Editing a minibinder against the phosphopantetheinyl transferase Npt

The starting design is a helical minibinder of 80 residues, modelled against Npt, a 4'-phosphopantetheinyl transferase from Streptomyces sp. YIM 130001. It lays its second helix across a patch of target helices and loops, with its first helix helping at one edge. All structures and outcomes here are computed, so treat them as plausible predictions that no experiment has checked.

Target sequence: MTHCTGYRAAVLGRAADVRGIGIDAELHVPMSWRTVERIALPAERRRIRSASAVLPQVHWGKLLFSAKESVYKTWFPLTGRPLRFADVDVAFRVARGCRDTGSFRARFVPSGRVFDGAGSPWLGPGIAGAPAEFAGRWLIRDGLLRTAIVLPQPAHEPGAFTNTQPDGPTDGPCST

Starting binder sequence: GKKFKNAKDEDAYAFKELAPVTKKYKKEYGLTDQQAKDLYIIKMREYLKAIVWYESKGIKLTLDDLLDMAIKNVKEKHLN

Backbone model:
């Protein structure tokens, strides 16, 4: 069976390219503001309010929760350490010309954790070889929302993405 | 049921309710201090996930119900 030799080489190549995966699926329903406040940083709350004014049909609170679940599911297998929801700052972009899909970036914040009294775990260079941020995608379809992160191997970083991102949830992705 | 002015006060109450359970598990599983702190973070995370889950279903539970479910979920997911 040609599958035995060639398949193994292809599988090993893909495993060498991917260090971790985190996915999540949630009901696409409203989240009360009280619950948003428990999972969202102040900057995330401001961004969610702005996004809700432009695209109110997206339940941004649930989307934020799902993105942070994908982060945790990527982070925990790599590090063996938990994260609080407040340890992560997620920023969303809407794909151009769409209302129901896009990307997000998740950055780890250096704020103090209430439990240990010290600064948050820092995802700077050298923490378990993890990058300073995770990149993910989001999709809303058929009453569900989904988020996913694929963490590539660090042979070369997947690009020098440290610049500010344009805000524009109404921008169209029809070129893609 | 208990009523809280803000999420900070509610979190402080949840911390106090979860602390004895964390100490019990520390003894039962022989955890280090850091492992016990990590377990507390995991329990608080499961508490918040339970809030989100039942809110999504339109089901109202008491704070005690949510804490009990968080404790059960941690045992099933993170201590096996």
């Amino acid at each position: 069976m040609t599958h035995c030799t060639g398949y193994r080489a292809a599988v090993l190549g893909r495993a060498a390219d991917v260090r971790g995966i985190g996915i999540d699926a949630e009901l696409h329903v409203p989240m009360s503001w009280r619950t948003v406040e428990r999972i969202a940083l102040p900057a995330e709350r401001r961004r969610i309010r702005s996004a809700s004014a432009v695209l109110p049909q997206v339940h941004w609170g649930k989307l934020l929760f799902s993105a942070k679940e994908s982060v945790y599911k990527t982070w925990f297998p790599l590090t063996g350490r938990p994260l609080r929801f407040a340890d992560v700052d997620v920023a969303f972009r809407v794909a151009r010309g769409c209302r129901d899909t896009g990307s997000f970036r998740a950055r780890f914040v250096p704020s103090g954790r209430v439990f240990d009294g010290a600064g948050s775990p820092w995802l700077g260079p050298g923490i378990a070889g993890a990058p300073a941020e995770f990149a993910g995608r989001w999709l809303i379809r058929d009453g569900l929302l989904r988020t996913a992160i694929v963490l590539p191997q660090p042979a070369h970083e997947p690009g020098a993405f440290t610049n500010t991102q344009p805000d524009g949830p109404t921008d169209g992705p029809c070129s893609t | 049921g208990k009523k809280f002015k803000n999420a900070k006060d509610e979190d402080a109450y949840a911390f106090k309710e979860l602390a004895p359970v964390t100490k019990k598990y520390k003894k039962e599983y022989g955890l280090t201090d850091q492992q016990a702190k990590d377990l507390y973070i995991i329990k608080m995370r499961e508490y918040l996930k339970a809030i989100v889950w039942y809110e999504s279903k339109g089901i109202k539970l008491t704070l005690d119900d949510l804490l009990d479910m968080a404790i059960k979920n941690v045992k099933e997911k993170h201590l096996n």

In the middle of the second helix, the binder's Arg45, Leu48, Lys49 and Val52 face a largely nonpolar surface formed by the target's Met31, Phe65, Tyr72 and Phe85, with the acidic Glu69 among them. Earlier in that helix, binder Asp38 pairs with target Arg81, while Ile41 and Ile42 rest on target Pro82. At the far end, binder Glu55 and Ser56 make hydrogen bonds. From the first helix, Glu10 and Asp11 reach toward the target's Arg34 and Arg38.

The first design changes the binder's glutamine 34 to tryptophan, lysine 37 to methionine and arginine 45 to valine. Predicted binding is much weaker, and the model can no longer place the binder reliably. Gln34 originally lies against target Arg81, and Lys37 has no lasting contact. Arg45 forms a salt bridge with target Glu69, lies against Tyr72 and Phe85, and donates a hydrogen bond to the backbone of Leu83. Valine is short and nonpolar, so it plausibly leaves that site unfilled, but the three edits cannot be judged separately.

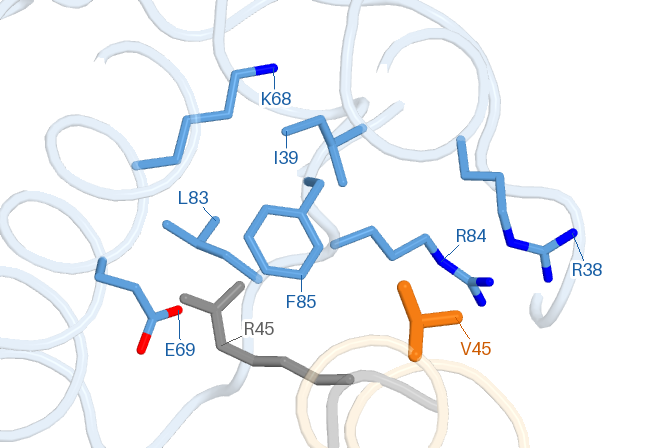
Arginine 45 to valine, overlaid on the earlier pose near target Glu69, Leu83 and Phe85, with the old side chain gray, the new one orange and target residues blue. In every panel, a dashed line is a polar contact in that particular model; a bond that most other predictions lack is treated as absent in the text.

Again from the starting design, the next one changes arginine 45 to methionine, lysine 49 to alanine and serine 56 to glutamine. Predicted affinity falls sharply, with no dependable docking. Binder Arg45 and Lys49 both pair with target Glu69, and Ser56 hydrogen bonds to target Lys62. Neither methionine nor alanine offers the glutamate a polar partner. That is a likely cost, though the edit at 56 may share the blame.

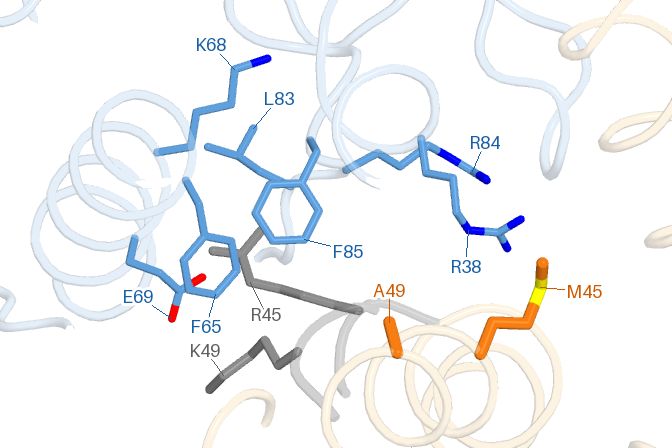
Arginine 45 to methionine and lysine 49 to alanine, overlaid on the earlier pose near target Phe65, Glu69 and Phe85.

A single edit follows, arginine 45 to tyrosine. This design is expected to be a far weaker binder, and its position on the target is uncertain. Tyrosine can stack and hydrogen bond, but it lacks the charge that Arg45 presents to target Glu69. In this sequence the exchange apparently does not hold the binder in place, and without a trustworthy structure we cannot see why.

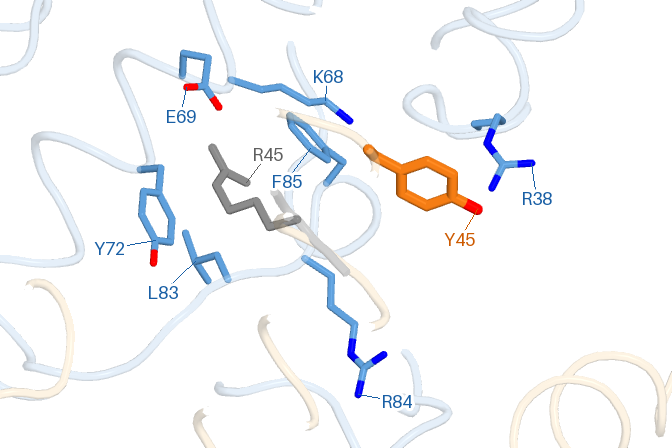
Arginine 45 to tyrosine, overlaid on the earlier pose among target Glu69, Tyr72, Leu83 and Phe85.

Next, tyrosine 40 to valine, arginine 45 to phenylalanine and serine 56 to aspartate are made together. They are expected to reduce affinity greatly, and no clear binding arrangement emerges. Binder Tyr40 has no steady contact with the target, so any effect there is probably on the binder's own fold. Phenylalanine could suit the target's aromatic residues but cannot hydrogen bond to Glu69. Aspartate might in principle pair with target Lys62, but its individual effect is hidden.

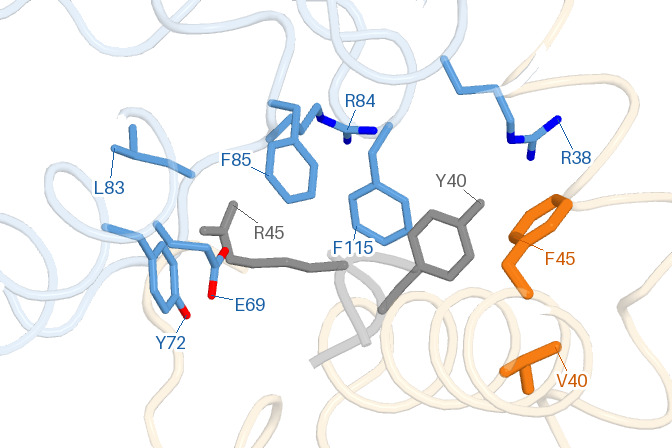
Arginine 45 to phenylalanine and tyrosine 40 to valine, overlaid on the earlier pose with target Glu69, Tyr72, Arg84 and Phe85.

Another design combines isoleucine 41 to valine, glutamate 55 to arginine and serine 56 to aspartate. Predicted binding is far weaker, and the docking is again unresolved. Binder Ile41 lies against target Pro82, Arg84 and Phe115, and valine has one carbon fewer to offer them. Glu55 accepts hydrogen bonds from target Ser32, including its backbone, and from Thr35. Arginine is a donor of opposite charge, so it probably cannot take over that role, although any of the three edits could contribute.

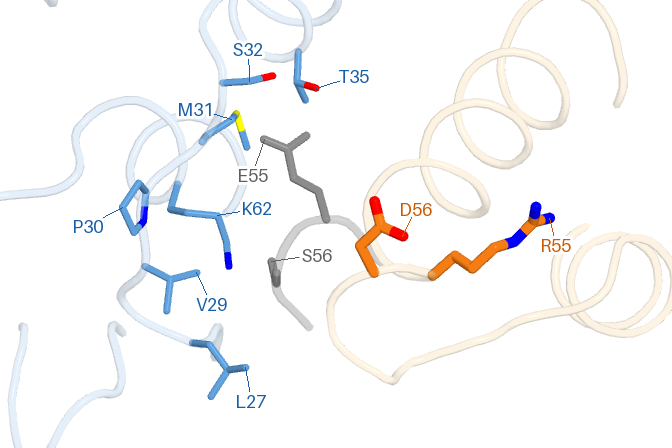
Glutamate 55 to arginine and serine 56 to aspartate, overlaid on the earlier pose beside target Ser32, Thr35 and Lys62.

With tyrosine 47 to glutamine alone, predicted affinity falls. Binder Tyr47 only grazes target Arg38, and glutamine makes no lasting contact. So faint a contact hardly explains the loss. The ring may also help support the binder's own structure.

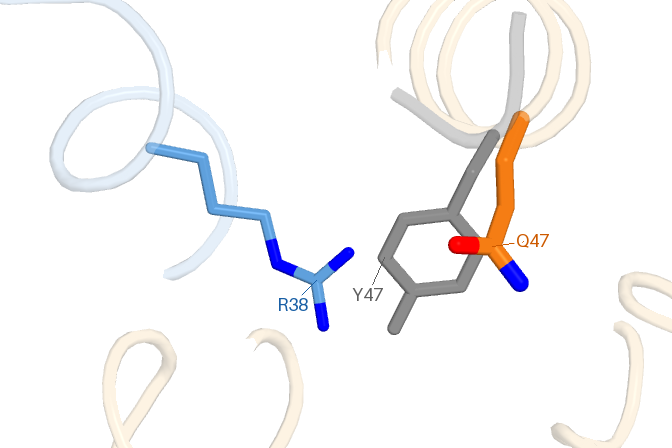
Tyrosine 47 to glutamine, beside target Arg38.

Changing valine 52 to alanine is expected to make a much weaker binder, one the model cannot seat with confidence. Binder Val52 nestles among target Met31, Phe65 and Lys62. Alanine removes just two methyl groups and generally suits a helix well, so the likely explanation is a gap left in a snug hydrophobic contact. None of the edits so far is kept.

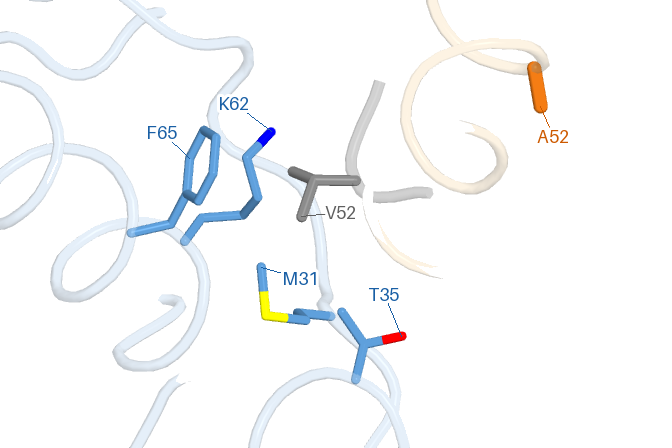
Valine 52 to alanine, overlaid on the earlier pose among target Met31, Lys62 and Phe65.

The next design changes histidine 78 to tyrosine, in the binder's third helix. Predicted binding is stronger. His78 only brushes the target's Tyr72 and Phe76, whereas Tyr78 hydrogen bonds to Tyr72 and packs against Phe76. The longer aromatic side chain seems to close the distance and give this helix a foothold. This becomes the best design so far, and the following edits build on it.

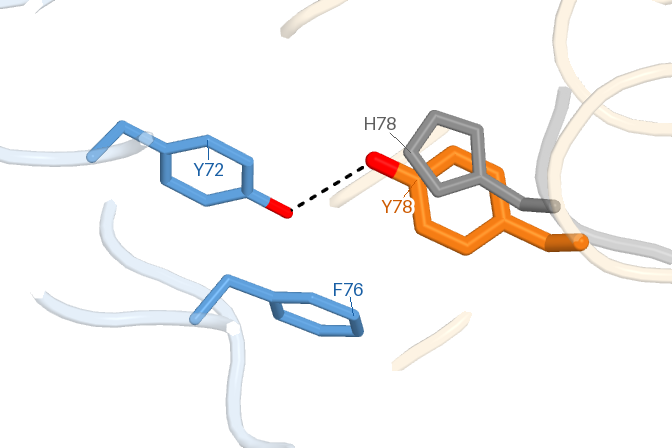
Histidine 78 to tyrosine, next to target Tyr72 and Phe76.

Lysine 49 to glutamine comes next. Predicted affinity falls steeply, and the binder has no well-defined placement. Binder Lys49 lays its hydrocarbon stem on target Phe65 and forms a salt bridge with Glu69. Glutamine is polar but shorter and neutral. The result suggests that this position needs lysine's charge, its reach or both, which also fits the earlier design containing alanine here.

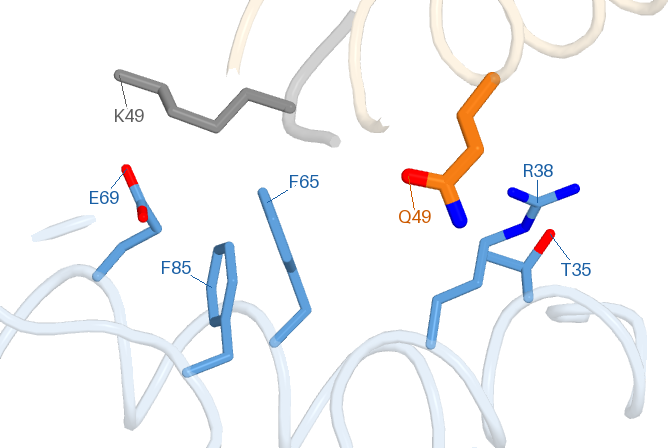
Lysine 49 to glutamine, overlaid on the earlier pose near target Phe65 and Glu69.

In the first helix, glutamate 10 to leucine is expected to reduce affinity. Binder Glu10 forms salt bridges with target Arg34 and Arg38, while leucine merely skims Arg38. Binder Ala7 also loses the contact with Arg34 that it has in the best design so far. This basic edge of the target appears to favor an acidic partner over a greasy one.

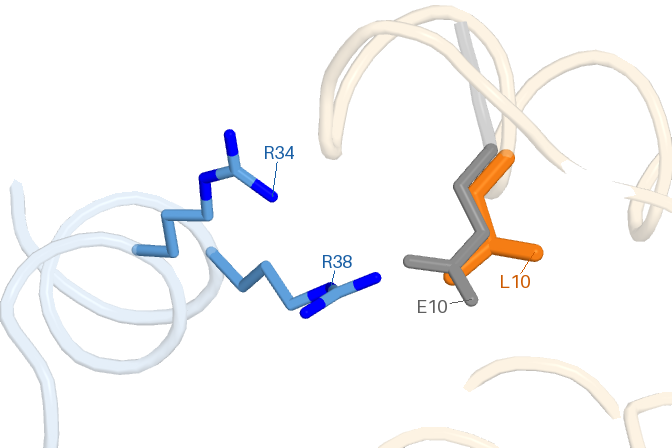
Glutamate 10 to leucine, facing target Arg34 and Arg38.

Arginine 45 to tyrosine is now tried on the design carrying Tyr78. Predicted affinity rises. Arginine's salt bridge to target Glu69 and its hydrogen bond to the Leu83 backbone are gone. In their place, Tyr45 hydrogen bonds to Glu69 and packs against Glu69, Tyr72 and Phe85, combining a polar tip with a ring suited to aromatic neighbors.

The same edit greatly weakened predicted binding in the starting design, and the only difference is at position 78. Both binder tyrosines touch target Tyr72, so perhaps Tyr78 steadies the arrangement enough for Tyr45 to settle. An edit's verdict can depend on the rest of the sequence. The best design so far now carries both tyrosines.

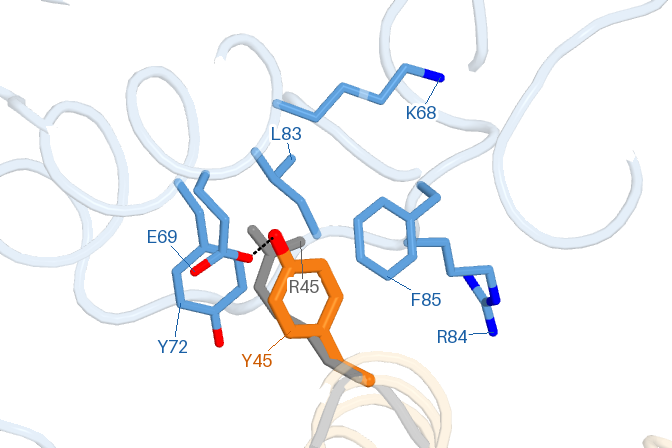
Arginine 45 to tyrosine, among target Glu69, Tyr72, Leu83 and Phe85.

Methionine 44 to glutamine leaves predicted binding about the same. Binder Met44 has no steady target contact. Gln44 lightly touches target Arg84, and its neighbor Tyr45 now packs on that arginine too. These additions apparently count for little, and the edit is set aside.

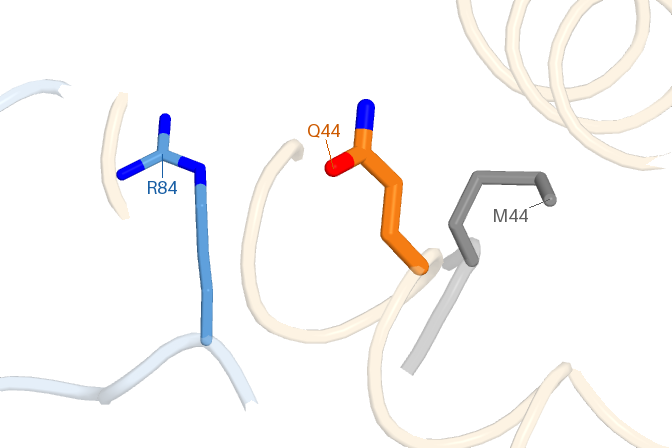
Methionine 44 to glutamine, near target Arg84.

With aspartate 64 to lysine, predicted affinity is essentially unchanged. Neither side chain at this position in the binder's third helix engages the target, which probably explains why reversing the charge matters so little. The best design so far stays as it is.

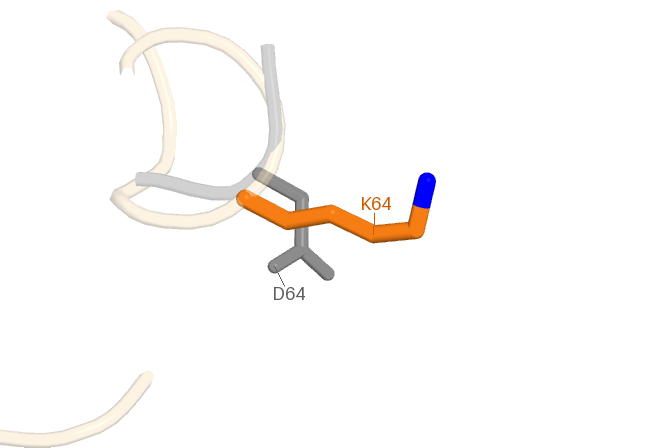
Aspartate 64 to lysine, with no target residue close enough to draw.

The next design changes alanine 7 to glycine, glutamate 10 to leucine and leucine 48 to valine. It is expected to be a much weaker binder, and the model finds no convincing fit. All three original residues contact target Arg38. Ala7 and Glu10 also reach Arg34, and Leu48 rests on Phe85. Leu10 is already unfavorable on its own; glycine may also loosen the first helix, and valine may fall short of Phe85. Their shares cannot be separated.

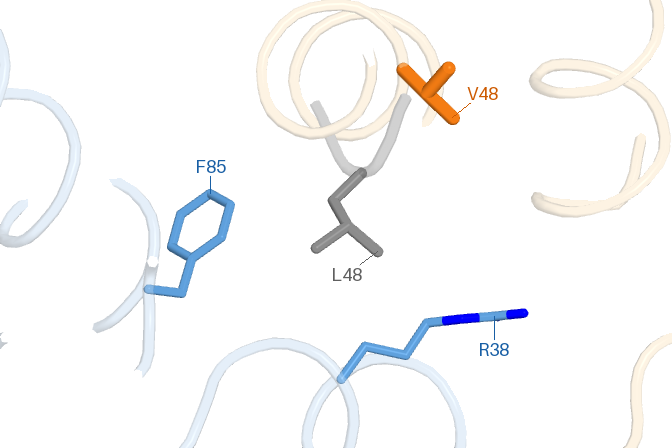
Leucine 48 to valine, overlaid on the earlier pose near target Arg38 and Phe85.

Lysine 43 to phenylalanine, methionine 44 to glutamine and aspartate 64 to lysine are then made together. The combination is expected to enhance affinity, and all three edits are kept. Positions 43 and 64 make no steady target contact before or after. Gln44 again grazes target Arg84 and Tyr45 packs on it, just as when that edit alone made no difference, so the contacts do not explain the gain. Phe43 is the new ingredient and might stabilize the binder internally, but it is never tested alone, and the effect may need the combination.

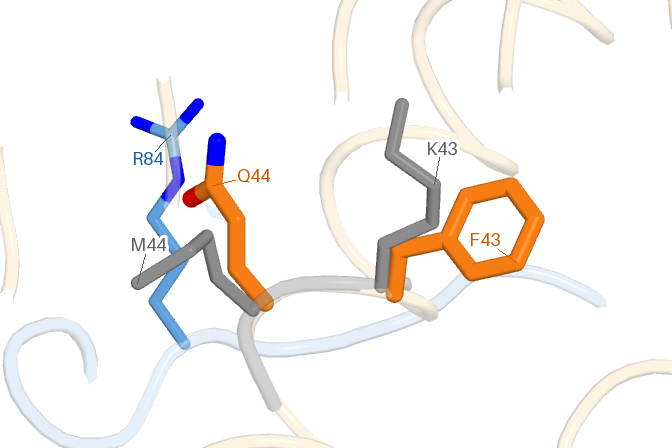
Methionine 44 to glutamine and lysine 43 to phenylalanine, with target Arg84.

That design is the best overall, with a confidently modelled interface and much stronger predicted binding than the start. It carries Phe43, Gln44, Tyr45, Lys64 and Tyr78.

Final binder sequence: GKKFKNAKDEDAYAFKELAPVTKKYKKEYGLTDQQAKDLYIIFQYEYLKAIVWYESKGIKLTLKDLLDMAIKNVKEKYLN

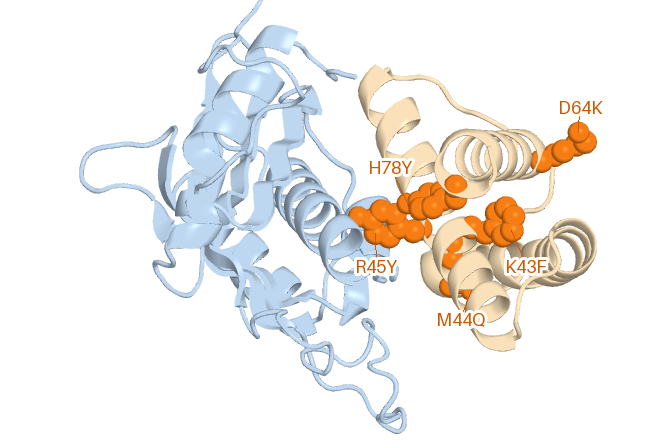
The whole final complex, with the target pale blue, the binder pale orange and side chains that differ from the start as orange spheres.

For this target, the predictions favor a second helix with Val52 filling the space by target Met31 and Phe65, and a long, positive Lys49 reaching Glu69. They favor tyrosine at binder position 78, against target Tyr72 and Phe76, and with that in place, tyrosine at 45 to meet Glu69 and Phe85. Position 10 does better with an acid facing target Arg34 and Arg38, and position 47 with tyrosine than glutamine. The binder's Asp11 and Asp38 salt bridges, its Ile41 and Leu48 packing, and its Glu55 and Ser56 hydrogen bonds all persist, though none is tested alone. The changes to avoid, on these predictions, are shrinking Val52, neutralizing Lys49, making position 10 hydrophobic, and replacing Arg45 without Tyr78 present.